Antibody Fv variants against a PaaI family thioesterase

The target was a PaaI family thioesterase from Luteococcus: MGFREHTGVIAEANAPVARVSTDDTAENASGGVHGGLIATLVDAAMGKAARLTTDDDAKVVTVQLSITYLNGAKPGDELVARAEVLKSSKNLALVTCEVHREGDDEHIAQAQATFAISHKD

The starting Fv, with each chain numbered sequentially, was: VH: QVELVQSGAEVKKPGESLKISCKGSGYTFTNKGVGWVRQAPGKGLEWMGIISPENGVTRYSPSFQGQVTISADKSISTAYLQWSSLKASDTAMYYCATISYISFSLQYWGQGTLVTVSS VL: DIALTQPASVSGSPGQSITISCTGTSSDVDELVGVSWYQQHPGKAPKLMIYDVSKRPSGVSNRFSGSKSGNTASLTISGLQAEDEADYYCSSSGNRLNTLVFGGGTKLTVL

All structures and outcomes here were computed by a prediction model, not measured.

The first mutant, L:D52→Y in CDR-L2, ranked lower than the start (H: and L: mark the binder's heavy and light chains; target residues have no prefix). The model could not place either Fv reliably, so no contact explained the cost of trading an acid for an aromatic ring.

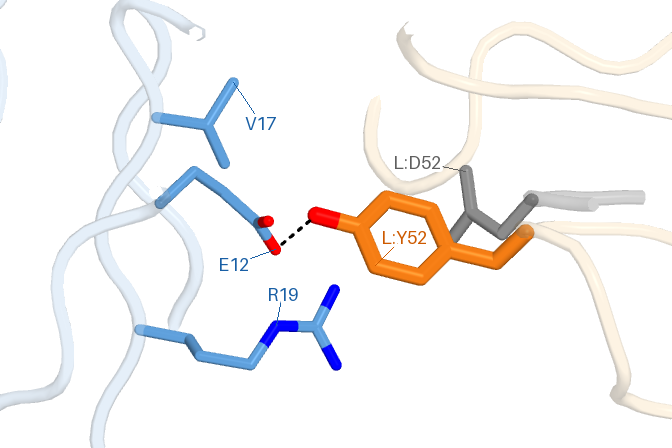
L:D52→Y is shown near target E12, V17 and R19, with the old side chain gray, the new one orange and target residues blue. Dashes in these pictures mark polar contacts in a single prediction; the discussion ignores those that don't recur across predictions.

H:I102→L in CDR-H3 was predicted to impair binding. Moving the branch point left the side chain just as large and hydrophobic, and the binding mode remained uncertain.

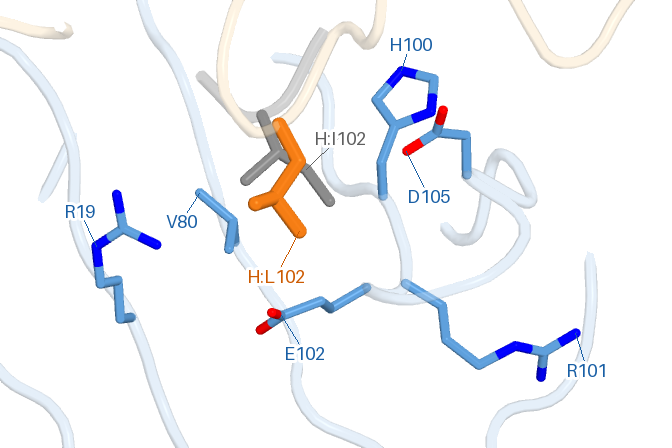
H:I102→L is shown with target V80, H100 and E102.

With L:L97→W in CDR-L3, the Fv was less likely to bind, by the model. It still had no dependable placement from which to judge what the bulky indole touched.

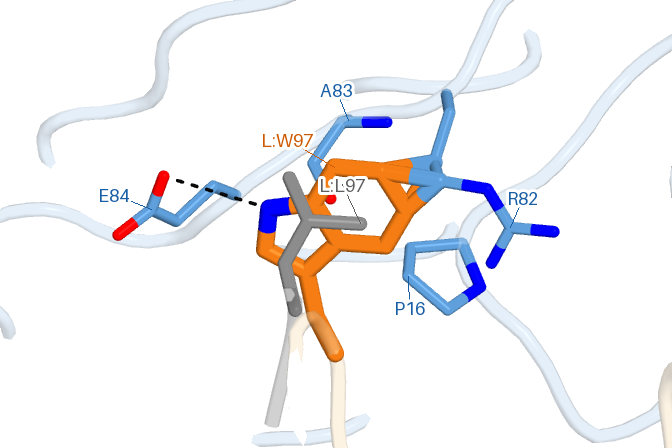
L:L97→W appears beside target P16, R82 and E84.

The charge reversal H:E54→R in CDR-H2 also ranked lower. Neither complex was defined well enough to show why, and the start remained the working design.

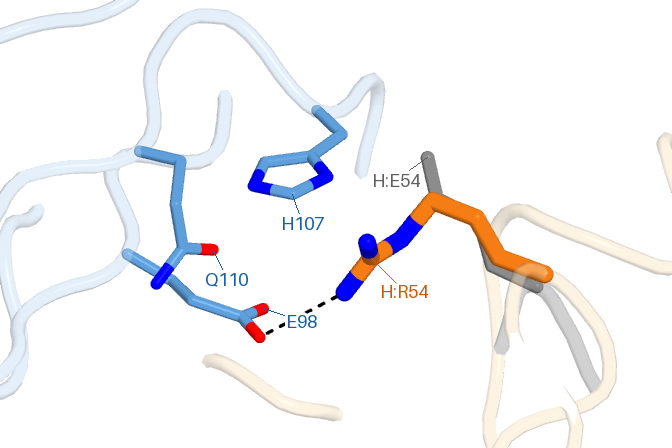
H:E54→R is drawn with target E98, H107 and Q110.

H:I102→T was predicted to improve binding greatly and became the working design. The Fv now took up a well-defined position, with the threonine against V80 and H100 on the target's strands and E102 in the adjoining loop. This partly polar patch seemed to suit a small hydroxyl-bearing side chain better than isoleucine or leucine.

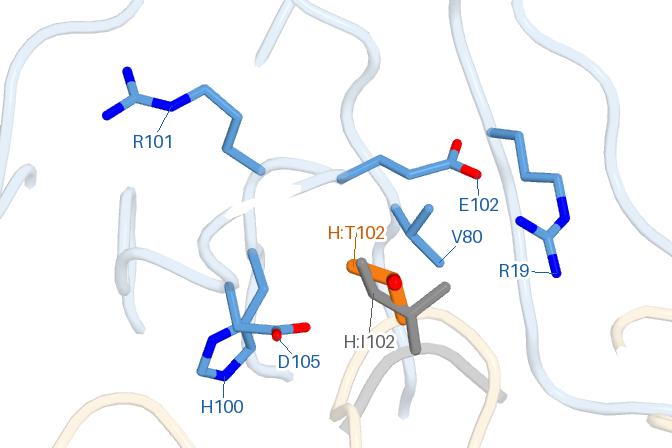
H:I102→T is shown among target V80, H100, E102 and D105.

At the same position, H:T102→P ranked far lower. Threonine's fit against V80, H100 and E102 gave way to an uncertain complex. Proline is also small, but it lacks both a hydroxyl and a backbone NH and constrains the loop, which suggested that small size alone was not enough.

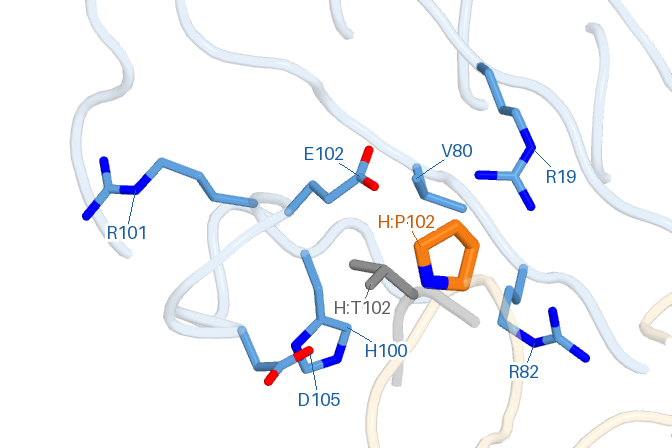
H:T102→P is overlaid on the earlier pose near target V80, H100 and E102.

H:K32→Y in CDR-H1 made binding less likely, by the model. Lysine had formed a salt bridge with D105, whereas tyrosine only lay against D104 and D105, and a hydrogen bond from L:E31 to N14 also disappeared. The acidic target loop probably favored a positive partner here.

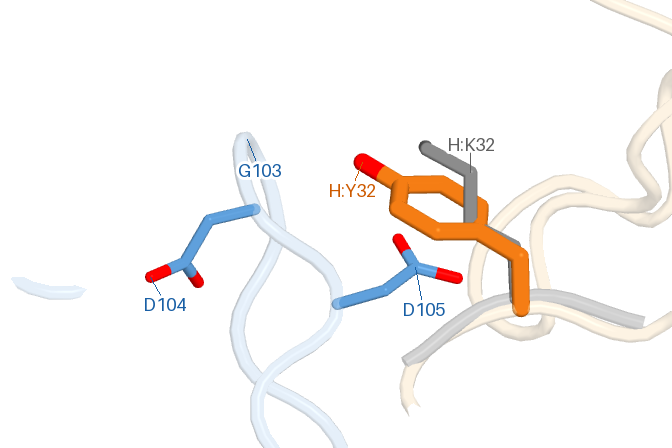
H:K32→Y appears beside target G103, D104 and D105.

L:L97→I left the ranking about the same and was not kept. Leucine had rested on R82 and E84, while isoleucine made no consistent contact, so that packing apparently counted for little at this stage.

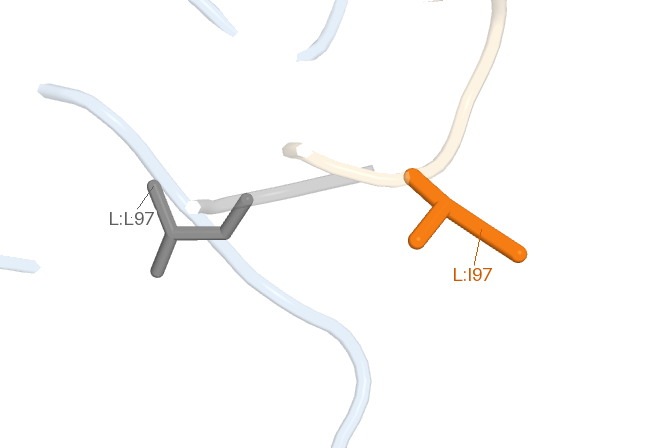
L:L97→I is shown with the old binder overlaid on the new pose and no target residue close enough to draw.

H:S100→N in CDR-H3 had little effect on predicted binding, and serine stayed. Its hydrogen bond to D105 became simple packing in the mutant, while the H:T102 backbone gained a hydrogen bond to D105 and L:R96 formed a salt bridge with E84. These changes may have offset one another.

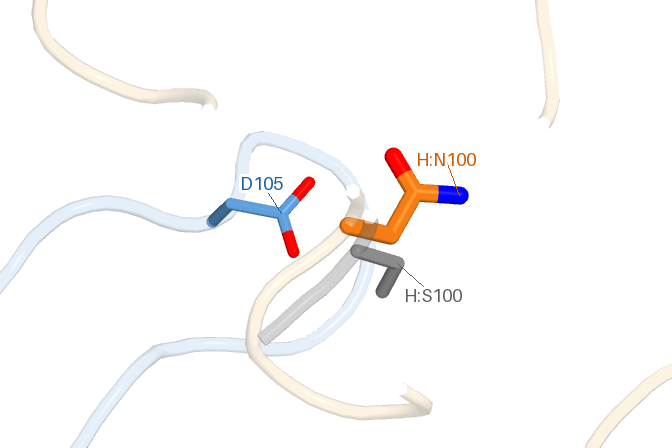
H:S100→N is drawn with target D105.

A mutant combining H:N31→Y in CDR-H1 with L:V29→G and L:D30→R in CDR-L1 ranked higher, and all three substitutions were carried forward. Asparagine had hydrogen-bonded to the D104 backbone and touched D105; the longer tyrosine lay against D104 and E106 and hydrogen-bonded to E106. Neither L:V29 nor L:G29 held a lasting contact, and L:R30 only grazed target L52, which the aspartate had not reached. Elsewhere, H:T102 gained backbone and side-chain hydrogen bonds to D105, and L:L97 reached E98. Fuller engagement of the acidic loop was a plausible cause, but no substitution was tested alone.

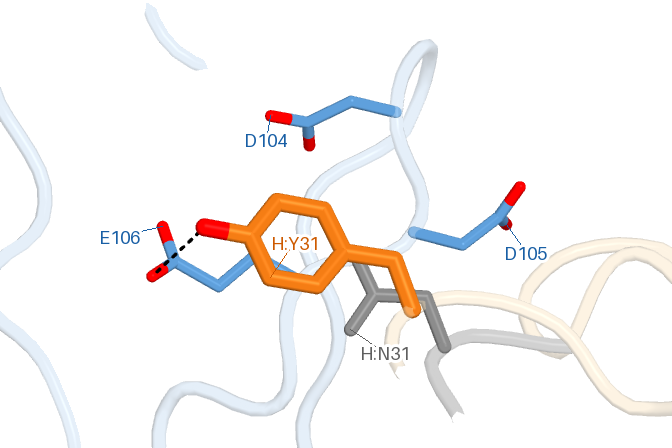
H:N31→Y is shown with target D104, D105 and E106.

Against this working design, L:L97→Y was predicted to impair binding. Leucine had contacted R82, A83, E84 and E98 and made a backbone hydrogen bond to E84, but tyrosine merely brushed E84. R82 lost hydrogen bonds to H:Y101 and L:N98 while gaining one to H:T102. The ring may have been too bulky to settle against these strands.

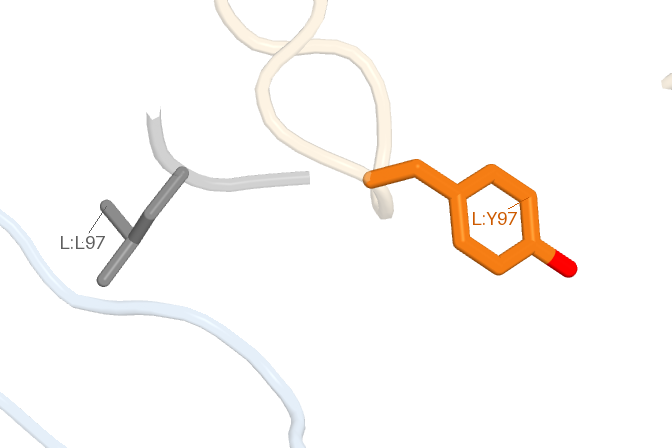
L:L97→Y is shown with the old binder overlaid on the new pose and no target residue within drawing range.

H:Y101→K in CDR-H3 ranked about level with the working design and was not adopted. Lysine preserved the packing on H100 and the backbone hydrogen bond to D105. The backbone bond to R82 passed to H:T102, and L:N98 lost its bond to R82. The aromatic ring thus appeared dispensable.

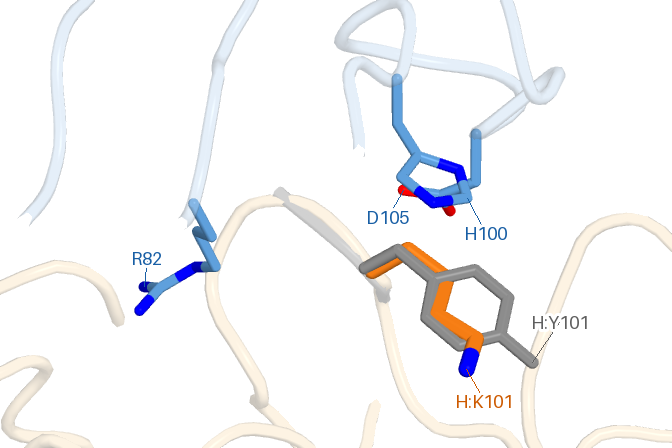
H:Y101→K appears among target R82, H100 and D105.

H:I99→F in CDR-H3 made the Fv more likely to bind, by the model, and joined the working design. Neither residue consistently touched the target, so the larger side chain probably acted indirectly, by repositioning the loops. H:F104 and L:V33 both gained packing on hydrophobic V17. L:K55 lost both its E102 salt bridge and an unfavorable approach to R19, while R82 lost its bond to the H:Y101 backbone and came close to the like-charged L:R30.

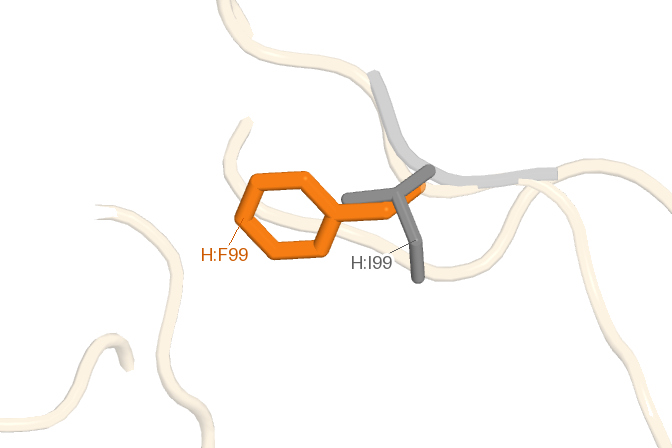
H:I99→F is shown with no target residue near enough to draw.

Together, H:Y31→W, L:E31→D in CDR-L1 and L:G94→E in CDR-L3 ranked far lower. Tryptophan still covered D104 and E106 but lacked tyrosine's hydrogen bond. L:D31 kept the backbone pairing with N14 without crowding acidic E12, and L:E94 kept its backbone bond to R82. However, L:N95 lost its own bond to R82 and L:V33 left V17. These losses may have outweighed the restored salt bridge between L:K55 and E102, though no single substitution could be blamed.

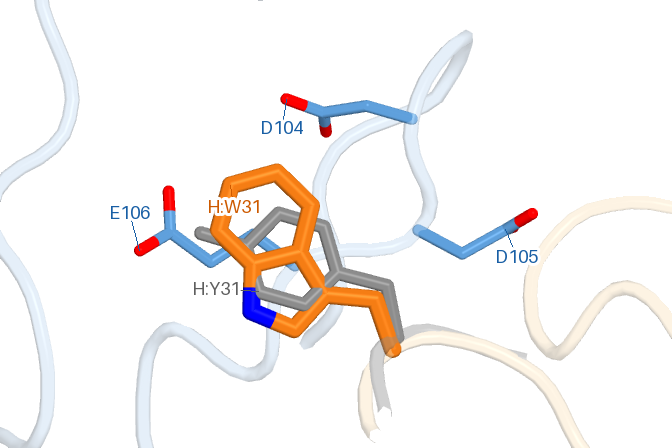
H:Y31→W is drawn with target D104, D105 and E106.

H:K32→Y, now made in the newer working design, was predicted to impair binding severely. Tyrosine touched D105 and hydrogen-bonded to the G103 backbone, and L:N98 gained a bond to E98, but the D105 salt bridge was again gone. Lower rankings in two backgrounds suggested that neutral contacts could not replace this charge pair.

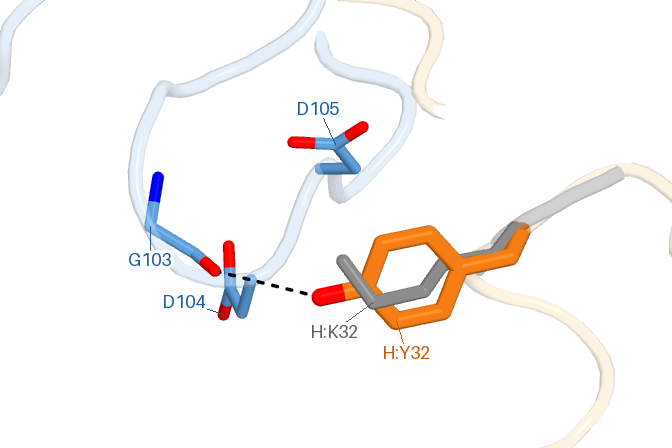
H:K32→Y is shown near target G103, D104 and D105.

The combination of H:Y31→W, L:R30→G and L:G94→N was far less likely to bind, by the model. Tryptophan again missed the E106 hydrogen bond. Glycine removed the positive charge near R82, but L:N94 scarcely reached that arginine, to which the L:G94 backbone had bonded. The L:E31 backbone pairing with N14 and the L:V33 contact with V17 were also lost. Tryptophan was a reasonable suspect, being shared by two much lower-ranked mutants, but its effect was never isolated.

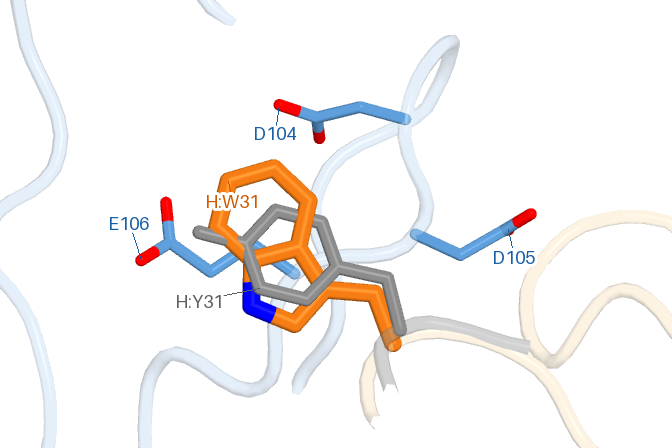
H:Y31→W appears beside target D104, D105 and E106.

The best design carried H:N31→Y, H:I99→F, H:I102→T, L:V29→G and L:D30→R. It ranked far higher than the start and had a confidently predicted interface. Its sequence was: VH: QVELVQSGAEVKKPGESLKISCKGSGYTFTYKGVGWVRQAPGKGLEWMGIISPENGVTRYSPSFQGQVTISADKSISTAYLQWSSLKASDTAMYYCATFSYTSFSLQYWGQGTLVTVSS VL: DIALTQPASVSGSPGQSITISCTGTSSDGRELVGVSWYQQHPGKAPKLMIYDVSKRPSGVSNRFSGSKSGNTASLTISGLQAEDEADYYCSSSGNRLNTLVFGGGTKLTVL

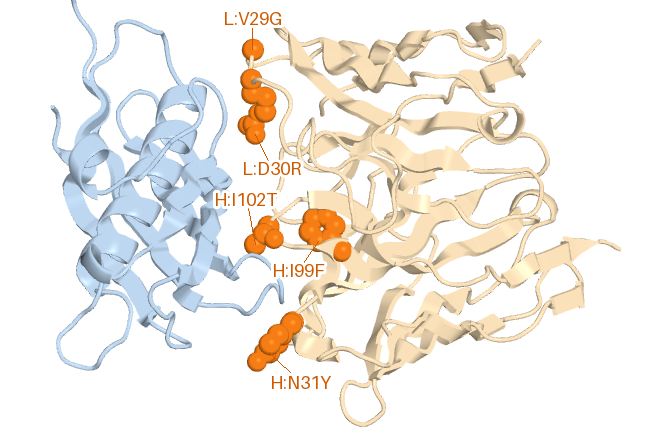
The final complex is shown with the target pale blue, the binder pale orange and side chains that differ from the start as orange spheres.

The predictions favored a binder that met the target's acidic D104–E106 loop with hydrogen-bond donors and a positive charge. The clearest preferences were for small, polar H:T102, lying against V80 and H100 and bonding to D105, and for H:K32 as the salt-bridge partner of D105. H:Y31 supplied a hydrogen bond to E106, although its support came only from combined substitutions. Behind the interface, aromatic H:F99 was preferred to isoleucine and accompanied hydrophobic packing of H:F104 and L:V33 on V17.

On the target's strands, the favored design held R82 through L:S93 and the backbones of L:G94 and L:N95, with aliphatic L:L97 alongside. It also paired L:D52 with R19, H:R59 with E84 and H:E54 with H107. The model tolerated H:S100→N, H:Y101→K and L:L97→I. It disfavored isoleucine, leucine or proline in place of H:T102, tyrosine in place of H:K32, aromatic replacements for L:L97, and combinations that put tryptophan at H:Y31 while replacing L:G94. L:D52→Y and H:E54→R were also disfavored, though both were tested only while the binding mode was uncertain.